The binder covers a helical patch where acidic side chains lie among exposed hydrophobic ones. This surface belongs to a STAS/SEC14 domain-containing protein from Capnocytophaga, and the binder is a nanobody. The structures and binding effects described here, however plausible, are computed rather than measured.

Target sequence: MKETTEITLNKSQLPSWLATFSATQKPQHIIITLPEEEHWLKKDLKPLASFAKQYSQQQAKSVVVVQRALALEDFELSLHIAPTLQEAYDLIELDEIERDLWK

Starting nanobody: QVQLVESGGGLVQAGGSLRLSCAASGSISSTDTAGWYRQAPGKQRELVAAILSSGRIYYADSVKGRFTLSRDNAKNTVYLQMNSLKPEDTAVYYCNVRADENYWGQGTQVTVSS

Predicted starting complex, target first:
């Protein structure tokens, strides 16, 4: 079983969450559900994409966003976006496969 | 302890078909991720197709529509049907099962002549 943290963050919560995030000694994959009612622009997602890249490089763990509408768009960001929670877990599994190949 | 034995590789002309089989001995669950990887000379091993723990099947873009992955749980066997083969598909194909550990087969050679 893979250890994964699931959280829900809206637009007003995301900046403070990013600013106060502190990796534990045993880091986990992170799935972030964004509410479907909010409209998210590329500029709103860039800080999360930067966080995800740094987290992957430093902790070897994945960050995946769950939001149905955003999963249909191409923001040209290196951010995993899935339309459902199950597809987010599938993306994490594929990332783990790739990490194992580069070892 | 699980052992994986691949079979079905060989030499085939471009446009042809091969069916790879991977028989597992030992305890594996139907929810264990299983699939096929390949490694061409001088290249890094790459994922070809996998049945994920969710049951969803992933295919690499280079093989979508040509390759079909399936599993027979009663026989503890995973199959890769390879159609419309191209010379670029030439590689050693490895079976993998991600259970309590990562298990790999010894590999089977697939050679596609132009």

Residues are numbered sequentially along each chain, not by an antibody scheme. The nanobody's CDR2 loop meets target residues from Q86 to L94, CDR1 reaches E93, CDR3 meets I97 and D100, and the framework covers I97, L101 and W102. Every substitution is in the nanobody, and each design is compared with the template, meaning the best design so far.

## Design 1: Y58L

The predicted annotation for Y58L is affinity-reducing. In CDR2, Y58 rests against the target's L94. Leucine is hydrophobic but lacks the broad ring, so it may cover L94 less well. The variant cannot be placed reliably on the target, and the starting nanobody remains the template.

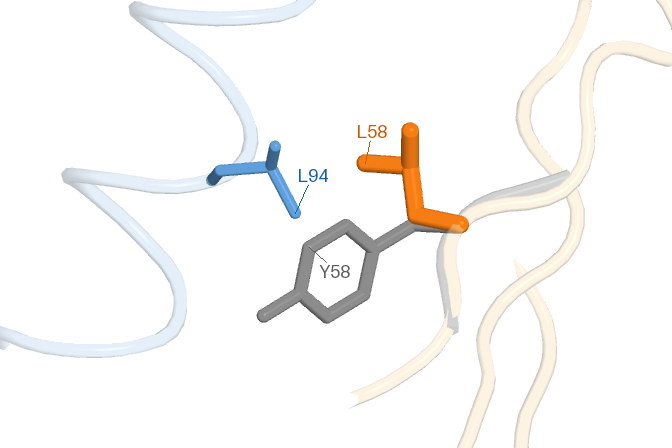
Y58L beside the target's L94, laid onto the template's pose, with the old side chain gray, the new one orange and target residues blue. The close-ups each come from a single predicted structure, whose polar contacts are dashed; the discussion ignores those that don't recur across predictions.

## Design 2: N102H

N102H leaves the nanobody a weaker binder in the prediction. This CDR3 asparagine hydrogen-bonds to the target's D100. Histidine could also donate a bond, perhaps with less suitable geometry, but the variant's placement is too uncertain to tell.

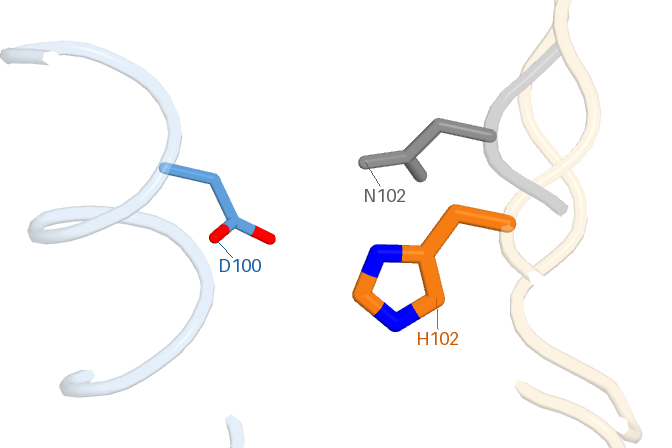
N102H with the target's D100.

## Design 3: R56Y/Y58F

Should R56Y/Y58F be made, recognition of the target is expected to improve. In CDR2, R56 forms salt bridges with the target's E87 and D90, whereas Y56 only grazes D90. F58 keeps the contact with L94, so the tyrosine hydroxyl seems dispensable. The nanobody's T33 also stops packing against E93. These contacts do not explain the gain, and neither substitution can be credited alone. Both enter the template.

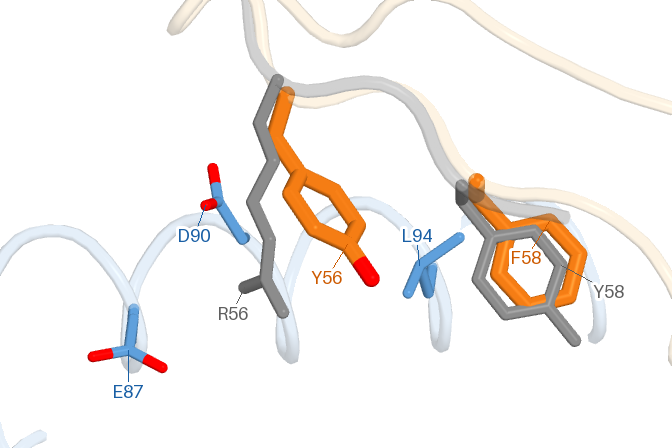
R56Y/Y58F with the target's E87, D90 and L94.

## Design 4: L52S

L52S is annotated as strongly affinity-reducing in the prediction. L52, in CDR2, lies against the target's D90, E93 and L94. Even acidic side chains have carbon stems that a leucine can cover. Small, polar serine probably leaves that surface unfilled, and no dependable binding mode emerges.

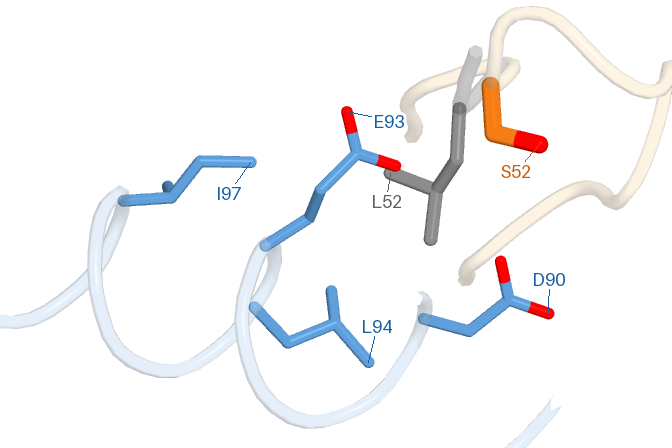
L52S laid onto the template's pose, with the target's D90, E93, L94 and I97.

## Design 5: L52V

L52V leaves a much weaker predicted binder. Valine is hydrophobic, but it is shorter than leucine and branches nearer the backbone. It may fit less snugly against the target's D90, E93 and L94, although the modelled complex is too uncertain to show this.

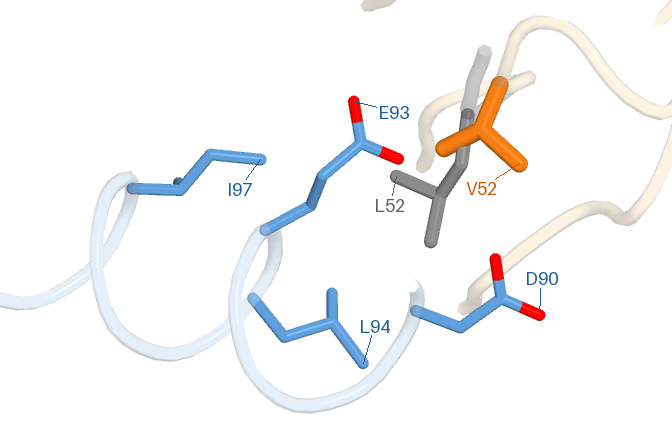
L52V laid onto the template's pose, with the target's D90, E93, L94 and I97.

## Design 6: L52I

Should L52I be made, predicted recognition deteriorates sharply. Again the nanobody finds no reliable position. Isoleucine matches leucine in size and differs in its branching, which suggests that the target surface around E93 and L94 selects for shape as well as hydrophobicity.

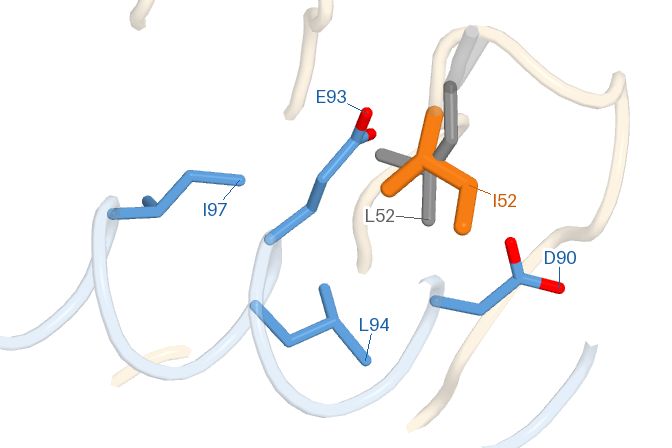
L52I with the target's D90, E93, L94 and I97.

## Design 7: L52I/F58Y

For L52I/F58Y, the computed annotation is strongly affinity-reducing. Both template residues touch the target's L94, and the variant's contacts are unresolved. Restoring the hydroxyl at 58 does not rescue isoleucine at 52, which may account for the loss by itself.

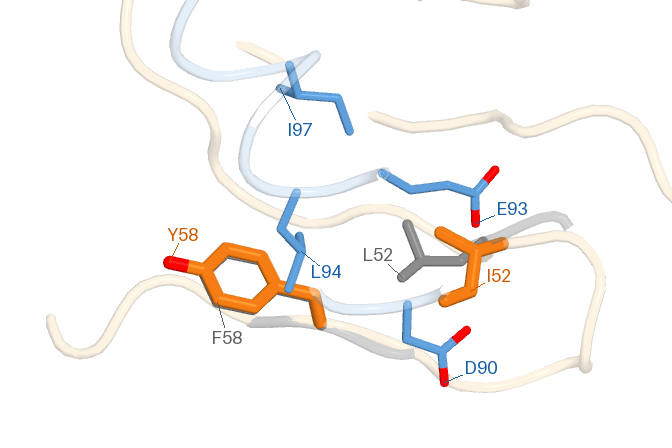
L52I/F58Y laid onto the template's pose, with the target's D90, E93, L94 and I97.

## Design 8: L52F/R98G

L52F/R98G is expected to leave the nanobody a far weaker binder. R98, in CDR3, packs against the target's I97 and forms a salt bridge with D100, and glycine can do neither. Phenylalanine meanwhile puts a bulky ring at 52. Either could be responsible, and the complex is poorly defined.

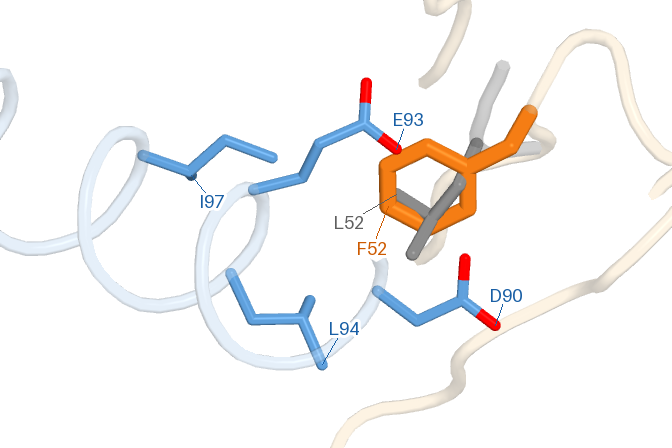
L52F laid onto the template's pose, with the target's D90, E93, L94 and I97.

## Design 9: S54R

Should S54R be made, recognition is predicted to deteriorate. S54, in CDR2, touches the target's Q86 and hydrogen-bonds to D90. Arginine lies against Q86 and Y89 but loses that bond and gains no salt bridge. A positive charge near an acidic surface seems a poor trade for a well-placed hydroxyl.

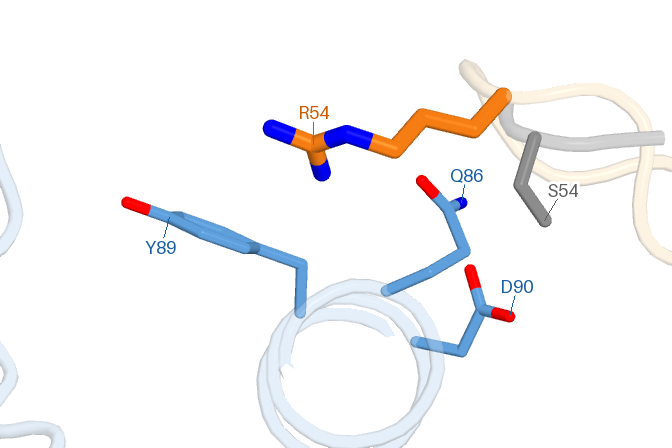
S54R with the target's Q86, Y89 and D90.

## Design 10: S53L

The modelled annotation for S53L is affinity-reducing. S53, in CDR2, hydrogen-bonds to the target's E93 through both backbone and side chain. Leucine loses both bonds and merely brushes Y89 and D90. The nanobody's T33 regains its packing against E93, apparently too little to compensate.

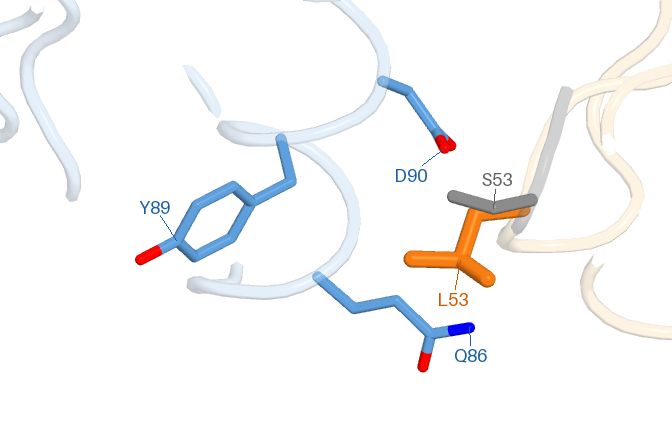
S53L with the target's Q86, Y89 and D90, the template laid onto the new pose.

## Design 11: T33N/N102H

T33N/N102H leaves the nanobody about equally good as a predicted binder. In CDR1, asparagine preserves the hydrogen bond from position 33 to the target's E93. The nanobody's N102 only skims D100 in this template, as does histidine. With little there to lose, N102H may cost less than in design 2, though the two substitutions could also offset each other. The template is unchanged.

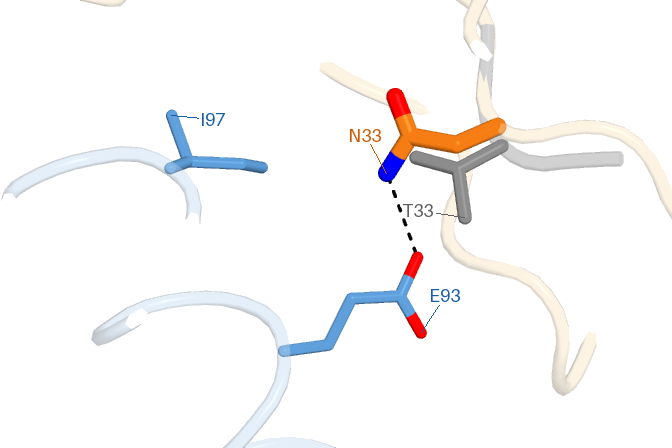
T33N with the target's E93 and I97.

## Design 12: T31S/S54T

Should T31S/S54T be made, modelled recognition falls steeply. T31, in CDR1, has no lasting target contact, whereas S54 bonds to the target's D90. Threonine's extra methyl might disturb that bond, but the variant has no trustworthy placement and the two effects cannot be separated.

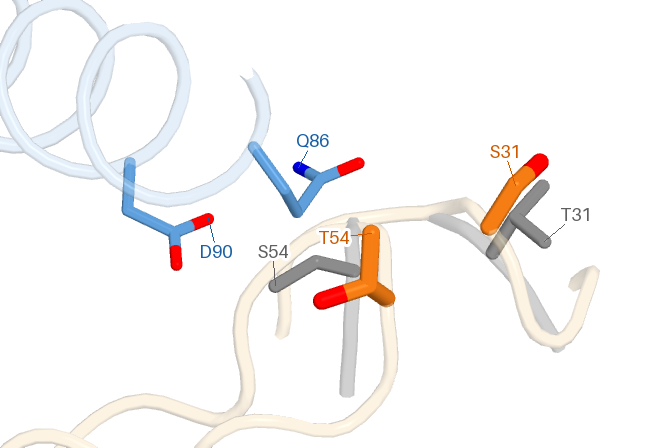
T31S/S54T laid onto the template's pose, with the target's Q86 and D90.

## Design 13: A34L

The predicted annotation for A34L is affinity-enhancing. Neither residue at this CDR1 position touches the target consistently, so contacts offer no explanation. Leucine may fill space within the nanobody and steady the neighbouring T33. A34L joins the template.

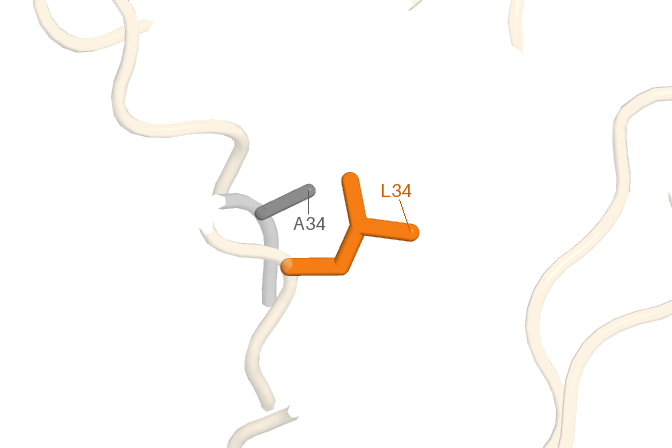
A34L, with no target residue close enough to be drawn.

## Design 14: L52V/S53T

L52V/S53T leaves a far weaker binder in the calculation. It alters both the leucine covering the target's D90, E93 and L94 and the serine bonded to E93, and the binding mode becomes uncertain. Valine alone was already costly, so this says little about threonine at 53.

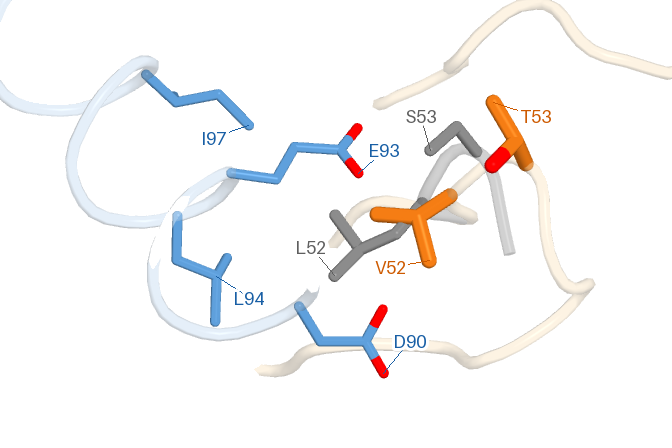
L52V/S53T laid onto the template's pose, with the target's D90, E93, L94 and I97.

## Design 15: T33Y

Should T33Y be made, recognition is expected to deteriorate greatly. Tyrosine gives up the hydrogen bond to the target's E93 and leans on I97. The nanobody's R98 gains packing against D100 and its W104 against L101, but framework Y37 loses I97 and R45 loses L101. The large ring seems to unsettle the framework's fit as well as costing a polar bond.

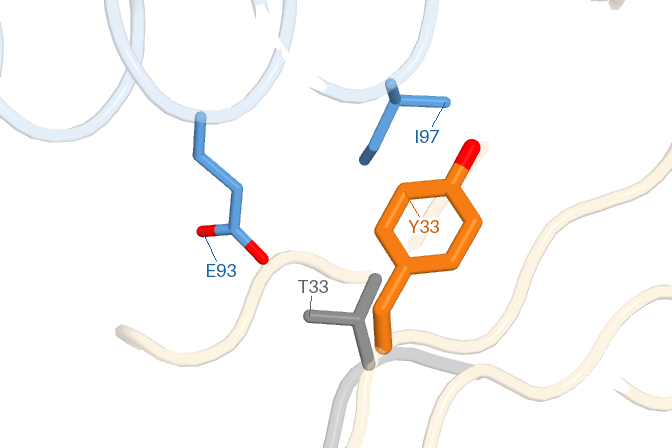
T33Y with the target's E93 and I97.

## Design 16: T33I/N102S

T33I/N102S earns a predicted annotation of strongly affinity-reducing. Isoleucine touches the target's D90 and E93 but has no hydroxyl to bond with, while S102 just grazes I97. The nanobody shifts: L52 leaves E93, and S53 trades its E93 bonds for bonds to Q86 and D90. Losing the hold on E93 plausibly explains the drop, though neither substitution is isolated.

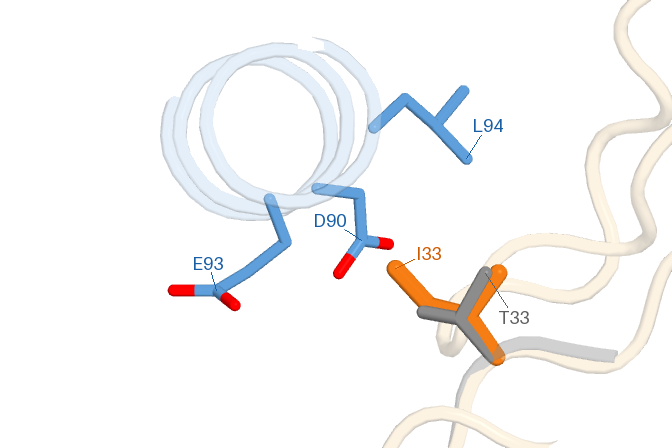
T33I with the target's D90, E93 and L94, the template laid onto the new pose.

## Design 17: Y56N

Y56N leaves the nanobody a stronger predicted binder. Where tyrosine makes only glancing contact with the target's D90, asparagine hydrogen-bonds to it. The compact amide probably sits at a suitable distance, joining S54 on the same carboxylate. Y56N enters the template.

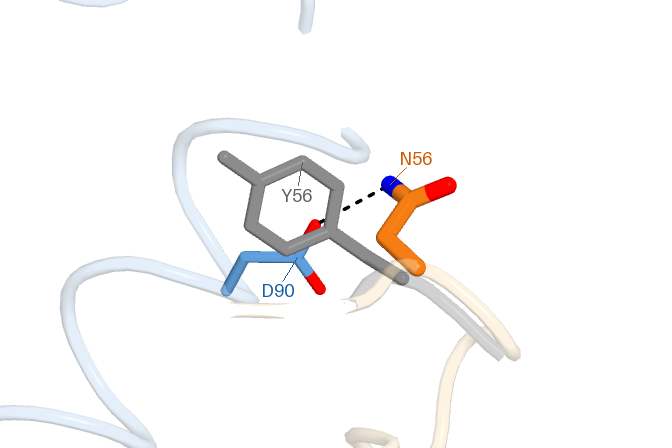
Y56N with the target's D90.

## Design 18: L52V/F58W

Should L52V/F58W be made, computed recognition deteriorates markedly. V52 still touches the target's D90, E93 and L94, and W58 still meets L94. The nanobody's L47 moves from I97 to L94, its T33 gains I97, and its W104 gains L101. These contacts do not explain the loss, but it matches the earlier results with valine at 52. Touching the same residues need not mean fitting them equally well.

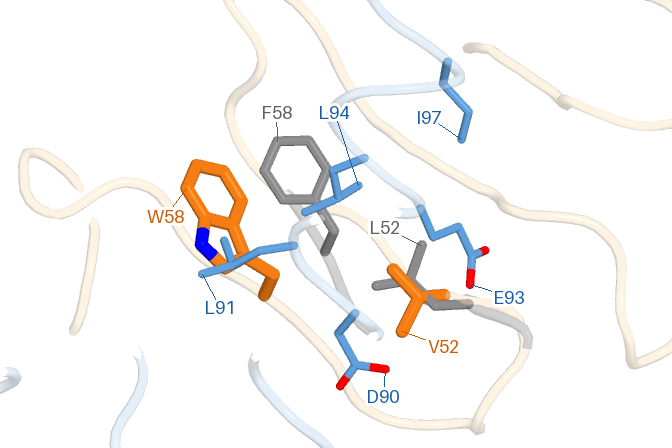
L52V/F58W with the target's D90, L91, E93, L94 and I97.

## What the target asks of a binder

The best design overall is design 17, which carries A34L/R56N/Y58F relative to the start. It is predicted to bind far better than the starting nanobody, and its interface is modelled with confidence.

Final nanobody: QVQLVESGGGLVQAGGSLRLSCAASGSISSTDTLGWYRQAPGKQRELVAAILSSGNIFYADSVKGRFTLSRDNAKNTVYLQMNSLKPEDTAVYYCNVRADENYWGQGTQVTVSS

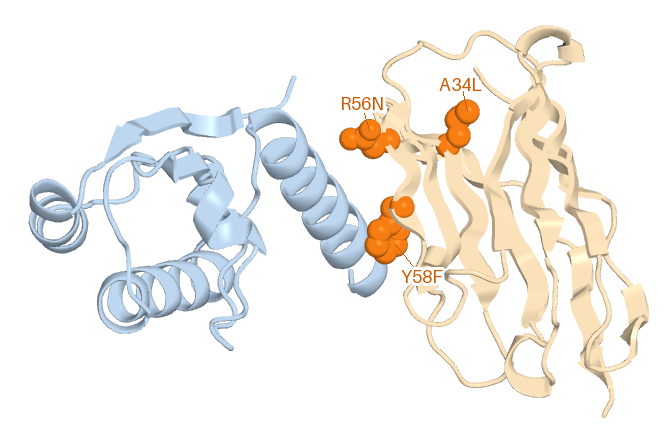
The final complex, with the target pale blue, the nanobody pale orange and the side chains that differ from the start as orange spheres.

The predictions favor small hydrogen-bond donors facing the target's acids: nanobody T33 and S53 for E93, and S54 and N56 for D90. Asparagine also appears acceptable at 33. They favor leucine specifically at 52, against D90, E93 and L94, and a ring such as phenylalanine at 58 over L94. Leucine at 34 seems to help indirectly.

Farther along the target, the nanobody's R98 pairs with D100, while framework Y37, Q44, R45 and L47 cover I97, L101 and W102. None of these nanobody residues is varied alone, so only their contacts argue for keeping them.

The predictions argue against changing the size or branching at 52, putting bulky or nonpolar residues at 33 or 53, and adding arginine at 54 merely because the target is acidic.